# A nanobody against a DUF6673 domain-containing protein from Eubacteriales

Target sequence: MSLFKFGNLEAEIDFTDVLFLENLEDAKQAMKEEAARVPKTGKTADIIRAQCQCYFNFFDRVIGEGAHEEMFQGKISLNACLDAADELLKFENDEATKLNGRYSEYTIQQHGNRQQRRNYNKQHGKKQNKGNVTYYRNGNR

Starting nanobody, numbered sequentially: QVQLVESGGGLVQAGGSLRLSCAASGSLGGFGVRGWYRQAPGKQRELVAAIDFFEMTNYADSVKGRFTLSRDNAKNTVYLQMNSLKPEDTAVYYCNVGSSGDYWGQGTQVTVSS

A model of the two together, with the target as the first chain:
Amino acid sequence: MSLFKFGNLEAEIDFTDVLFLENLEDAKQAMKEEAARVPKTGKTADIIRAQCQCYFNFFDRVIGEGAHEEMFQGKISLNACLDAADELLKFENDEATKLNGRYSEYTIQQHGNRQQRRNYNKQHGKKQNKGNVTYYRNGNR
Amino acid sequence: QVQLVESGGGLVQAGGSLRLSCAASGSLGGFGVRGWYRQAPGKQRELVAAIDFFEMTNYADSVKGRFTLSRDNAKNTVYLQMNSLKPEDTAVYYCNVGSSGDYWGQGTQVTVSS
Repeated sequence: MSLFKFGNLEAEIDFTDVLFLENLEDAKQAMKEEAARVPKTGKTADIIRAQCQCYFNFFDRVIGEGAHEEMFQGKISLNACLDAADELLKFENDEATKLNGRYSEYTIQQHGNRQQRRNYNKQHGKKQNKGNVTYYRNGNR
Repeated sequence: QVQLVESGGGLVQAGGSLRLSCAASGSLGGFGVRGWYRQAPGKQRELVAAIDFFEMTNYADSVKGRFTLSRDNAKNTVYLQMNSLKPEDTAVYYCNVGSSGDYWGQGTQVTVSS
């Protein structure tokens, strides 16, 4: 079991869960629509606030209501939102690497090539939760 | 896993145009900041253009007015339209995903001849 972590948020995310993936696509579509309504001109602080709100809504839709509050703890910063998006992308890629490793381990076992297994790191997590996503506050739930 | 596929490079005469494409795969591959960098022989890799999810762009001074970066979020693809090409634009062009610079394509060669 792997946890996505940012700020005070810790969340169990399974990128192979069909319901999660369907929800992710809906969240991406909603963010696209919200982003189209963000002003292109005006006071910089107002534009950045609106952009951050798009990210806050995205994380809440993907992870769960209240997630952005745990992630950002009241800070309204586009840099922080971009950092969080980068961390989620990194987390997805790390989980994909673990999945590919499972396939490599399976393929080696099916075809008997033990030498390829020497390069194989521990890749197995434990399942812990049910549903699409569960998250935790740092030190609280 | 993010995979980045660049295309559209090639040989072109000075004053010509090329359009580079970079498709990203994976659930989050088109999400966030996307960019193009280039590296000429013996030089450090430099930012050419970047575009965020809100289509706000940033260009290197050397390409402003000649290059246009755009994105198609439905296809998870960014495009770099390069006009009025100069020999000094000759480089390997790399696309990336994310603001941290950790995810790169294999690069596509652009060669501008006199």

Structures and outcomes alike are computed rather than measured, so every statement about binding is a prediction from a modelled interface.

## CDR3 and CDR2

G to H at position 98, in CDR3, yields a candidate predicted to grip the target far less firmly than the starting design, our initial template. G98 only grazes target D86, and H98 finds no lasting partner. Binder V33 and V97 lose contact with target L82 and L89, suggesting that the side chain disturbs how the loops sit. The template stays.

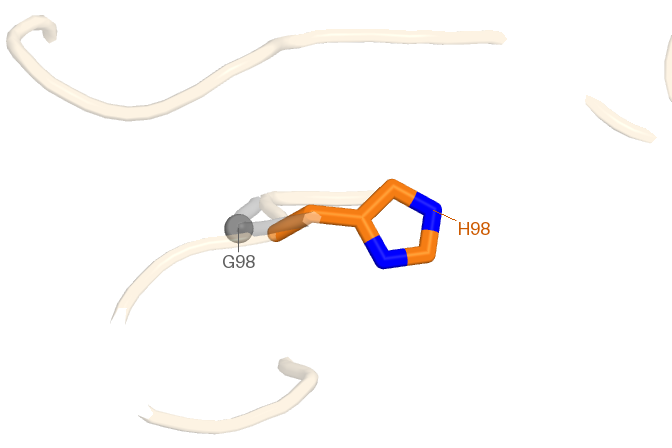
G to H at position 98, with the old binder overlaid on the new pose, the old residue gray, the new orange, and no target residue (otherwise blue) near enough to draw. Each close-up shows one of several predicted models, with close polar atoms joined by dashes; a bond that most other predictions lack is treated as absent in the text.

In silico, F to A at position 53 (CDR2) with Y to W at position 103 (CDR3) should raise affinity. F53 lies against target M31, K32 and A35, whereas A53 only skims that area. Y103 touches target L89 and N93; the broader W103 rests on K90 and N93. Either mutation or both could be responsible, and this candidate becomes the template.

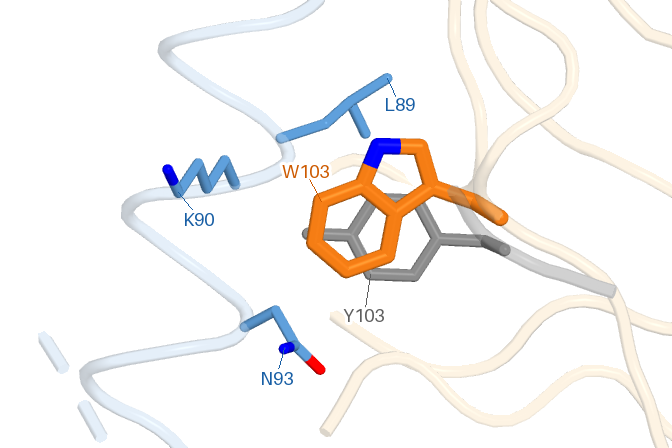
Y to W at position 103, with target L89, K90 and N93.

## CDR1 and its neighbouring loops

With F to L at position 31, in CDR1, the binder is predicted to hold the target more tightly. L31 keeps the ring's contacts with target F58 and A85, adds M31, and forms a backbone hydrogen bond to Y55 as the pose shifts. A smaller, flexible hydrophobic side chain may settle better into this nonpolar patch. L31 joins the template.

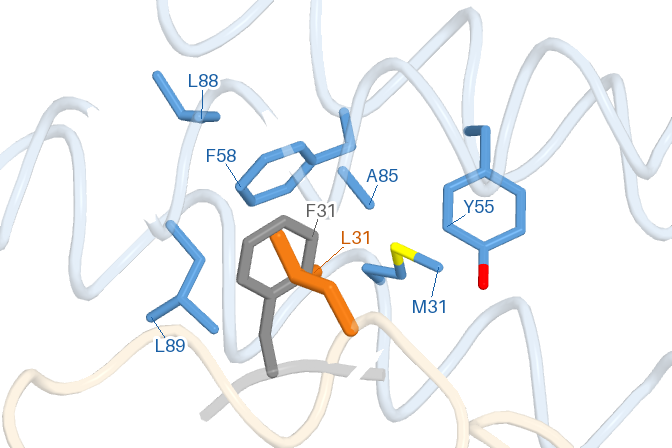
F to L at position 31, with target M31, Y55, F58, A85, L88 and L89.

The effect of S to H at position 27, in CDR1, is lower predicted affinity. The serine hydroxyl hydrogen-bonds to target K28 and E92. Histidine retains only the backbone bonds to them and leans on target L21, L24 and E92 in a shifted pose. A small polar group seems to suit these charged partners better, and the template keeps S27.

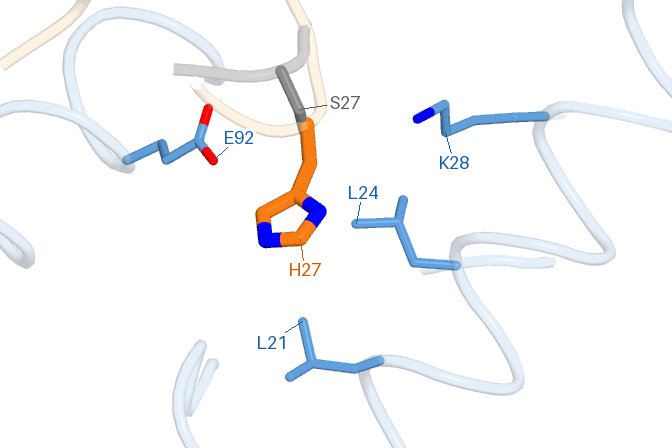
S to H at position 27, with target L21, L24, K28 and E92.

Combining S to H at position 27 with G to S at position 98 gives a binder expected to grip far less firmly than the template. No reliable pose emerges, so there are no new contacts to interpret. H27 alone costs less, which suggests that even serine is unwelcome at 98. Neither mutation is kept.

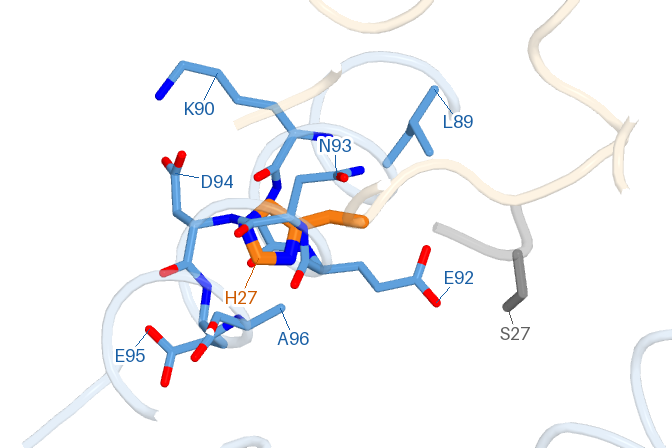
S to H at position 27, overlaid on the template's pose, with target residues L89 through A96.

G to L at position 32, in CDR1, should lower affinity in the model. Glycine merely brushes target Y55 and L82, while leucine reaches A85 and L89. But the pose moves: binder S25 loses its hydrogen bond to target N93, S27 its side-chain bond to K28, and L28 its contact with K28. These losses may outweigh the hydrophobic gain. The template is unchanged.

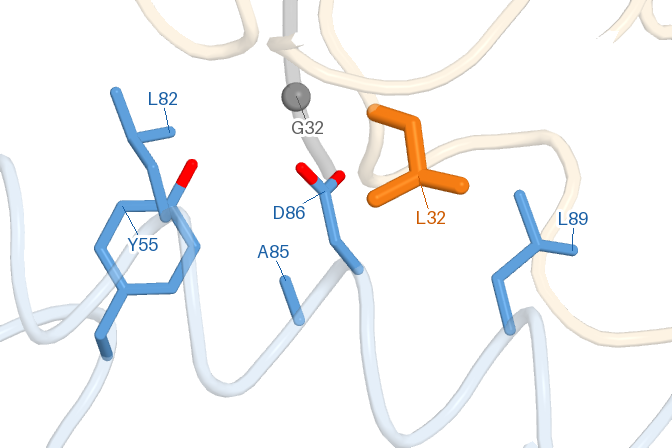
G to L at position 32, with target Y55, L82, A85, D86 and L89.

The form carrying L to Y at position 28, in CDR1, is predicted to hold far less tightly. L28 nestles among target K28, L88, L89 and E92, with a backbone hydrogen bond to E92. Y28 touches only A85 and L89 in an altered pose, so the larger ring probably cannot fit where leucine sits. L28 stays.

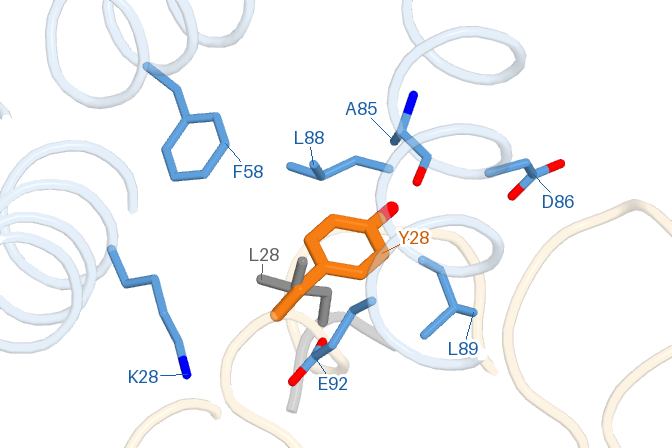
L to Y at position 28, with target K28, F58, A85, D86, L88, L89 and E92.

Together, G to L at position 32 and M to N at position 56 (CDR2) raise predicted affinity. L32 again meets target A85 and L89, with the same losses nearby. M56 simply lies against target K40, whereas N56 hydrogen-bonds to it, as suits an amide facing a lysine. Because L32 alone fares worse, N56 appears to make the difference, though it is untested without L32. Both enter the template.

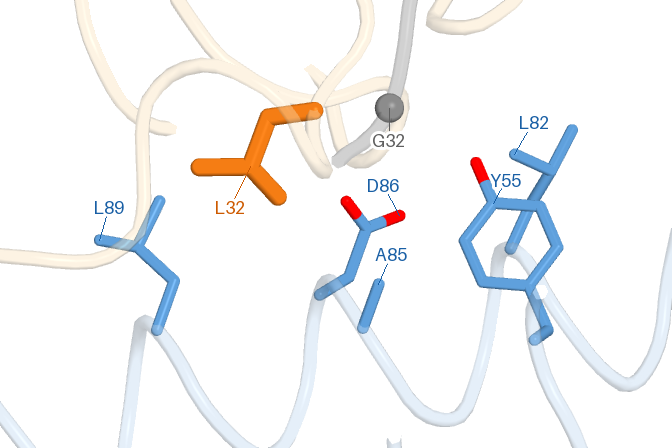
G to L at position 32 in the double mutant, with target Y55, L82, A85, D86 and L89.

G to S at position 26, in CDR1, yields a binder predicted to grip about as firmly as the template. Serine turns a glancing contact with target E92 into a hydrogen bond. That bond may add little because binder S27 already engages the same glutamate. G26 is retained.

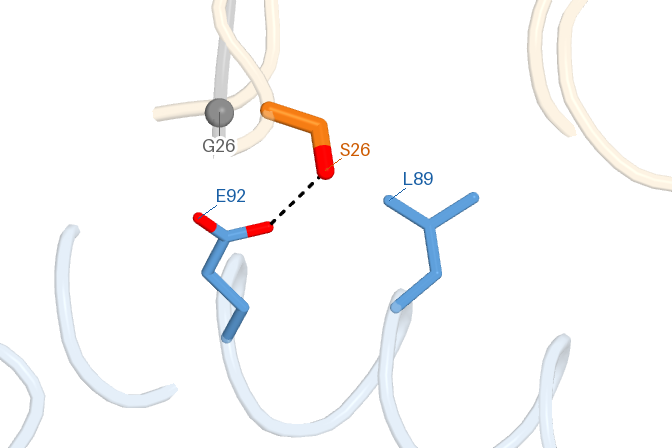
G to S at position 26, with target L89 and E92.

In silico, L to I at position 31 with V to G at position 97 (CDR3) should lower affinity sharply. In the template, L31 occupies the patch around target M31 and F58, and V97 touches target L89. The candidate has no dependable pose. Isoleucine branches closer to the backbone and glycine removes a hydrophobic side chain, but their effects cannot be separated. Both are dropped.

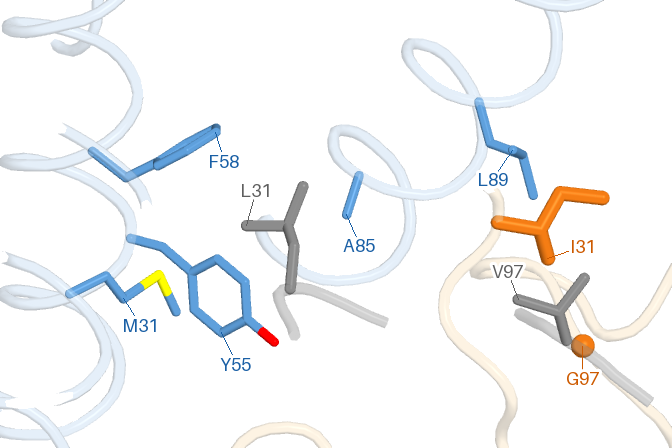
L to I at position 31 and V to G at position 97, overlaid on the template's pose, with target M31, Y55, F58, A85 and L89.

With G to K at position 26 and L to V at position 32, the binder is expected to hold far less tightly. K26 stretches along target L89 and E92, and V32 keeps leucine's partners, A85 and L89. However, binder S27 loses its bonds to E92 while regaining one to K28, and L31 leaves target A85. CDR1 seems to be unsettled, by either mutation or both. The template stands.

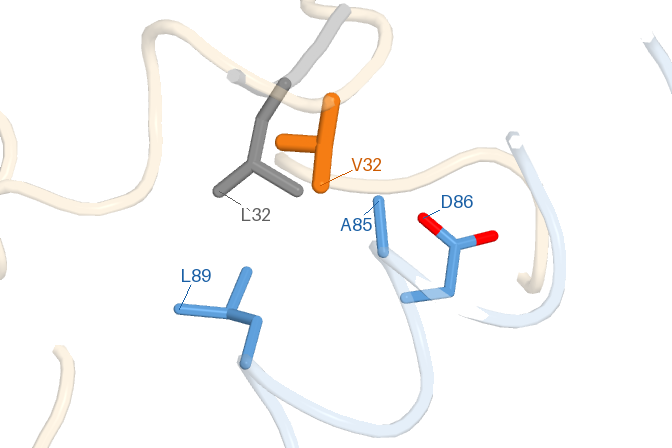
L to V at position 32, with target A85, D86 and L89.

## CDR3 and the hydrophobic patch

G to D at position 98 with S to D at position 100, both in CDR3, greatly lowers predicted affinity. D98 has no stable partner. S100 touches target D86 and bonds to it through the backbone, whereas D100 puts a negative charge beside that aspartate. The pose shifts, and binder S99 loses its backbone bond to D86. Repulsion is a likely contributor, as is the loss of G98. Neither mutation is adopted.

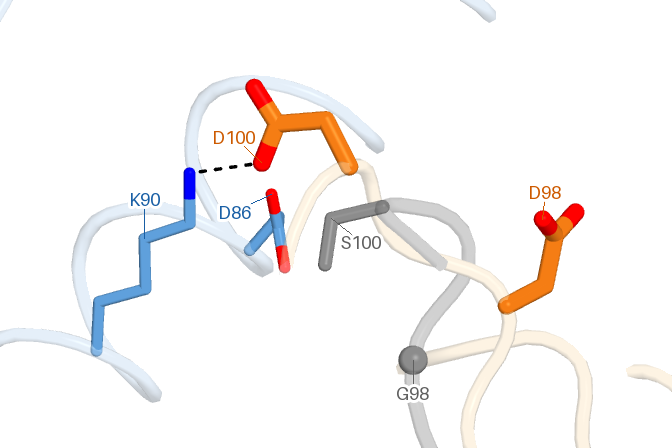
G to D at position 98 and S to D at position 100, with target D86 and K90.

Restoring the starting residues, L to F at position 31 and A to F at position 53, gives a binder predicted to grip far less firmly. F31 loses target Y55 and A85, moving toward K28 and K32. F53 again covers target M31, K32 and A35, and binder N56 loses its bond to K40. The rings may crowd each other around target M31 and K32. The template keeps L31 and A53.

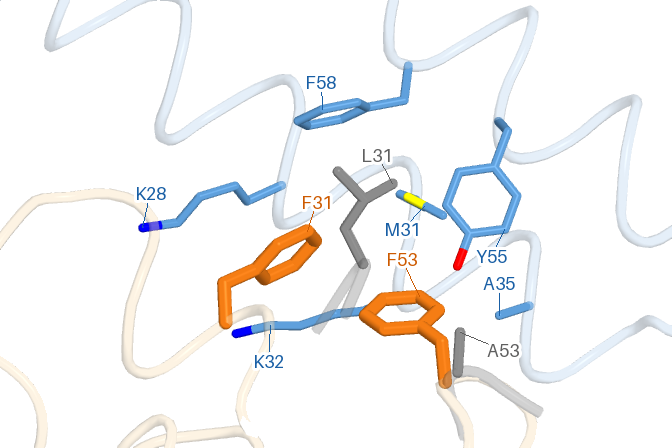
L to F at position 31 and A to F at position 53, with the old binder overlaid on the new pose and target K28, M31, K32, A35, Y55 and F58.

By computation, S to K at position 99 with W to Y at position 103, both in CDR3, should lower affinity. K99 trades serine's side-chain hydrogen bond to target D86 for a salt bridge with D83 and contact with L82. Y103 touches only target L89, where W103 also covers K90 and N93. The salt bridge apparently does not offset the losses, though neither mutation is isolated. The template is kept.

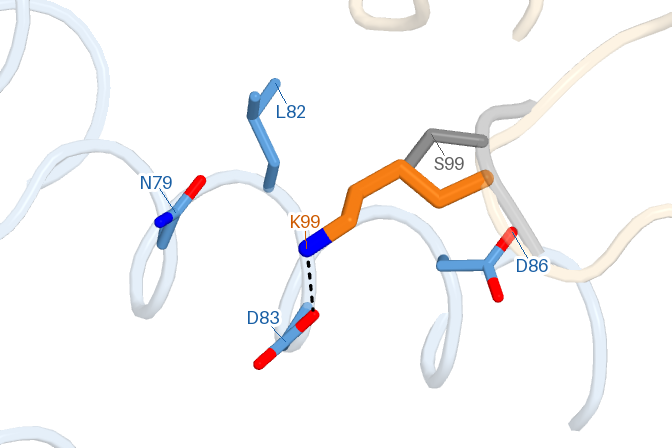
S to K at position 99, with target N79, L82, D83 and D86.

The form with G to A at position 98 is predicted to hold less tightly. A98 lacks even glycine's faint contact with target D86. Binder S100 gains a side-chain bond to D86, but S99 loses its backbone bond there and V97 leaves target L89. Since even a methyl group costs something, the loop may need glycine's flexibility or small size. G98 stays.

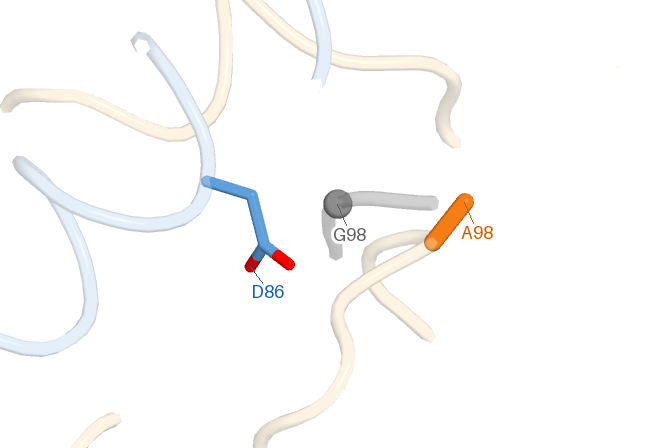
G to A at position 98, with target D86.

## What the target favors

The best design carries L31, L32, A53, N56 and W103. Its modelled interface is confident, and it is predicted to bind far better than the start.

Final sequence: QVQLVESGGGLVQAGGSLRLSCAASGSLGGLLVRGWYRQAPGKQRELVAAIDAFENTNYADSVKGRFTLSRDNAKNTVYLQMNSLKPEDTAVYYCNVGSSGDWWGQGTQVTVSS

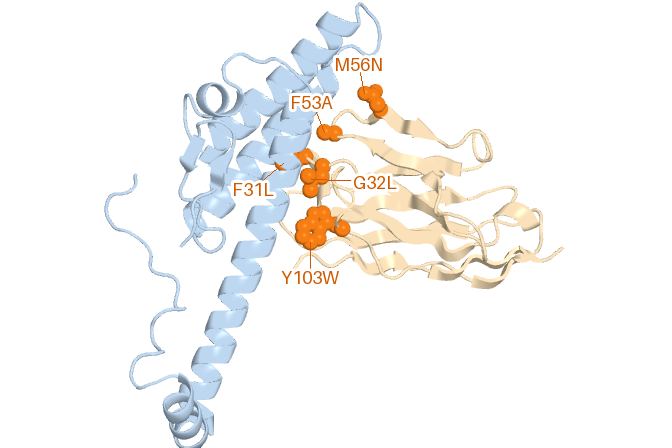
The final complex, with the target pale blue, the binder pale orange, and side chains that differ from the start as orange spheres.

The predictions favor hydrophobic side chains of moderate size against the target's helices: binder L28 at L88 and L89, L31 at M31, Y55 and F58, and V97 at L89. L32 helps only as tested with N56. Aromatics sit to either side, with W103 over target L89, K90 and N93, and the unvaried F54 among A35, V38, Q51, C54 and Y55. Framework V2, also unvaried, meets target L89 and N93.

Small polar residues are favored at the target's charges: binder S27 at K28 and E92, N56 at K40, and S99 and S100 at D86. The predictions argue against replacing G98, putting rings at 27 or 28, pairing phenylalanines at 31 and 53, and probably placing negative charge near target D86.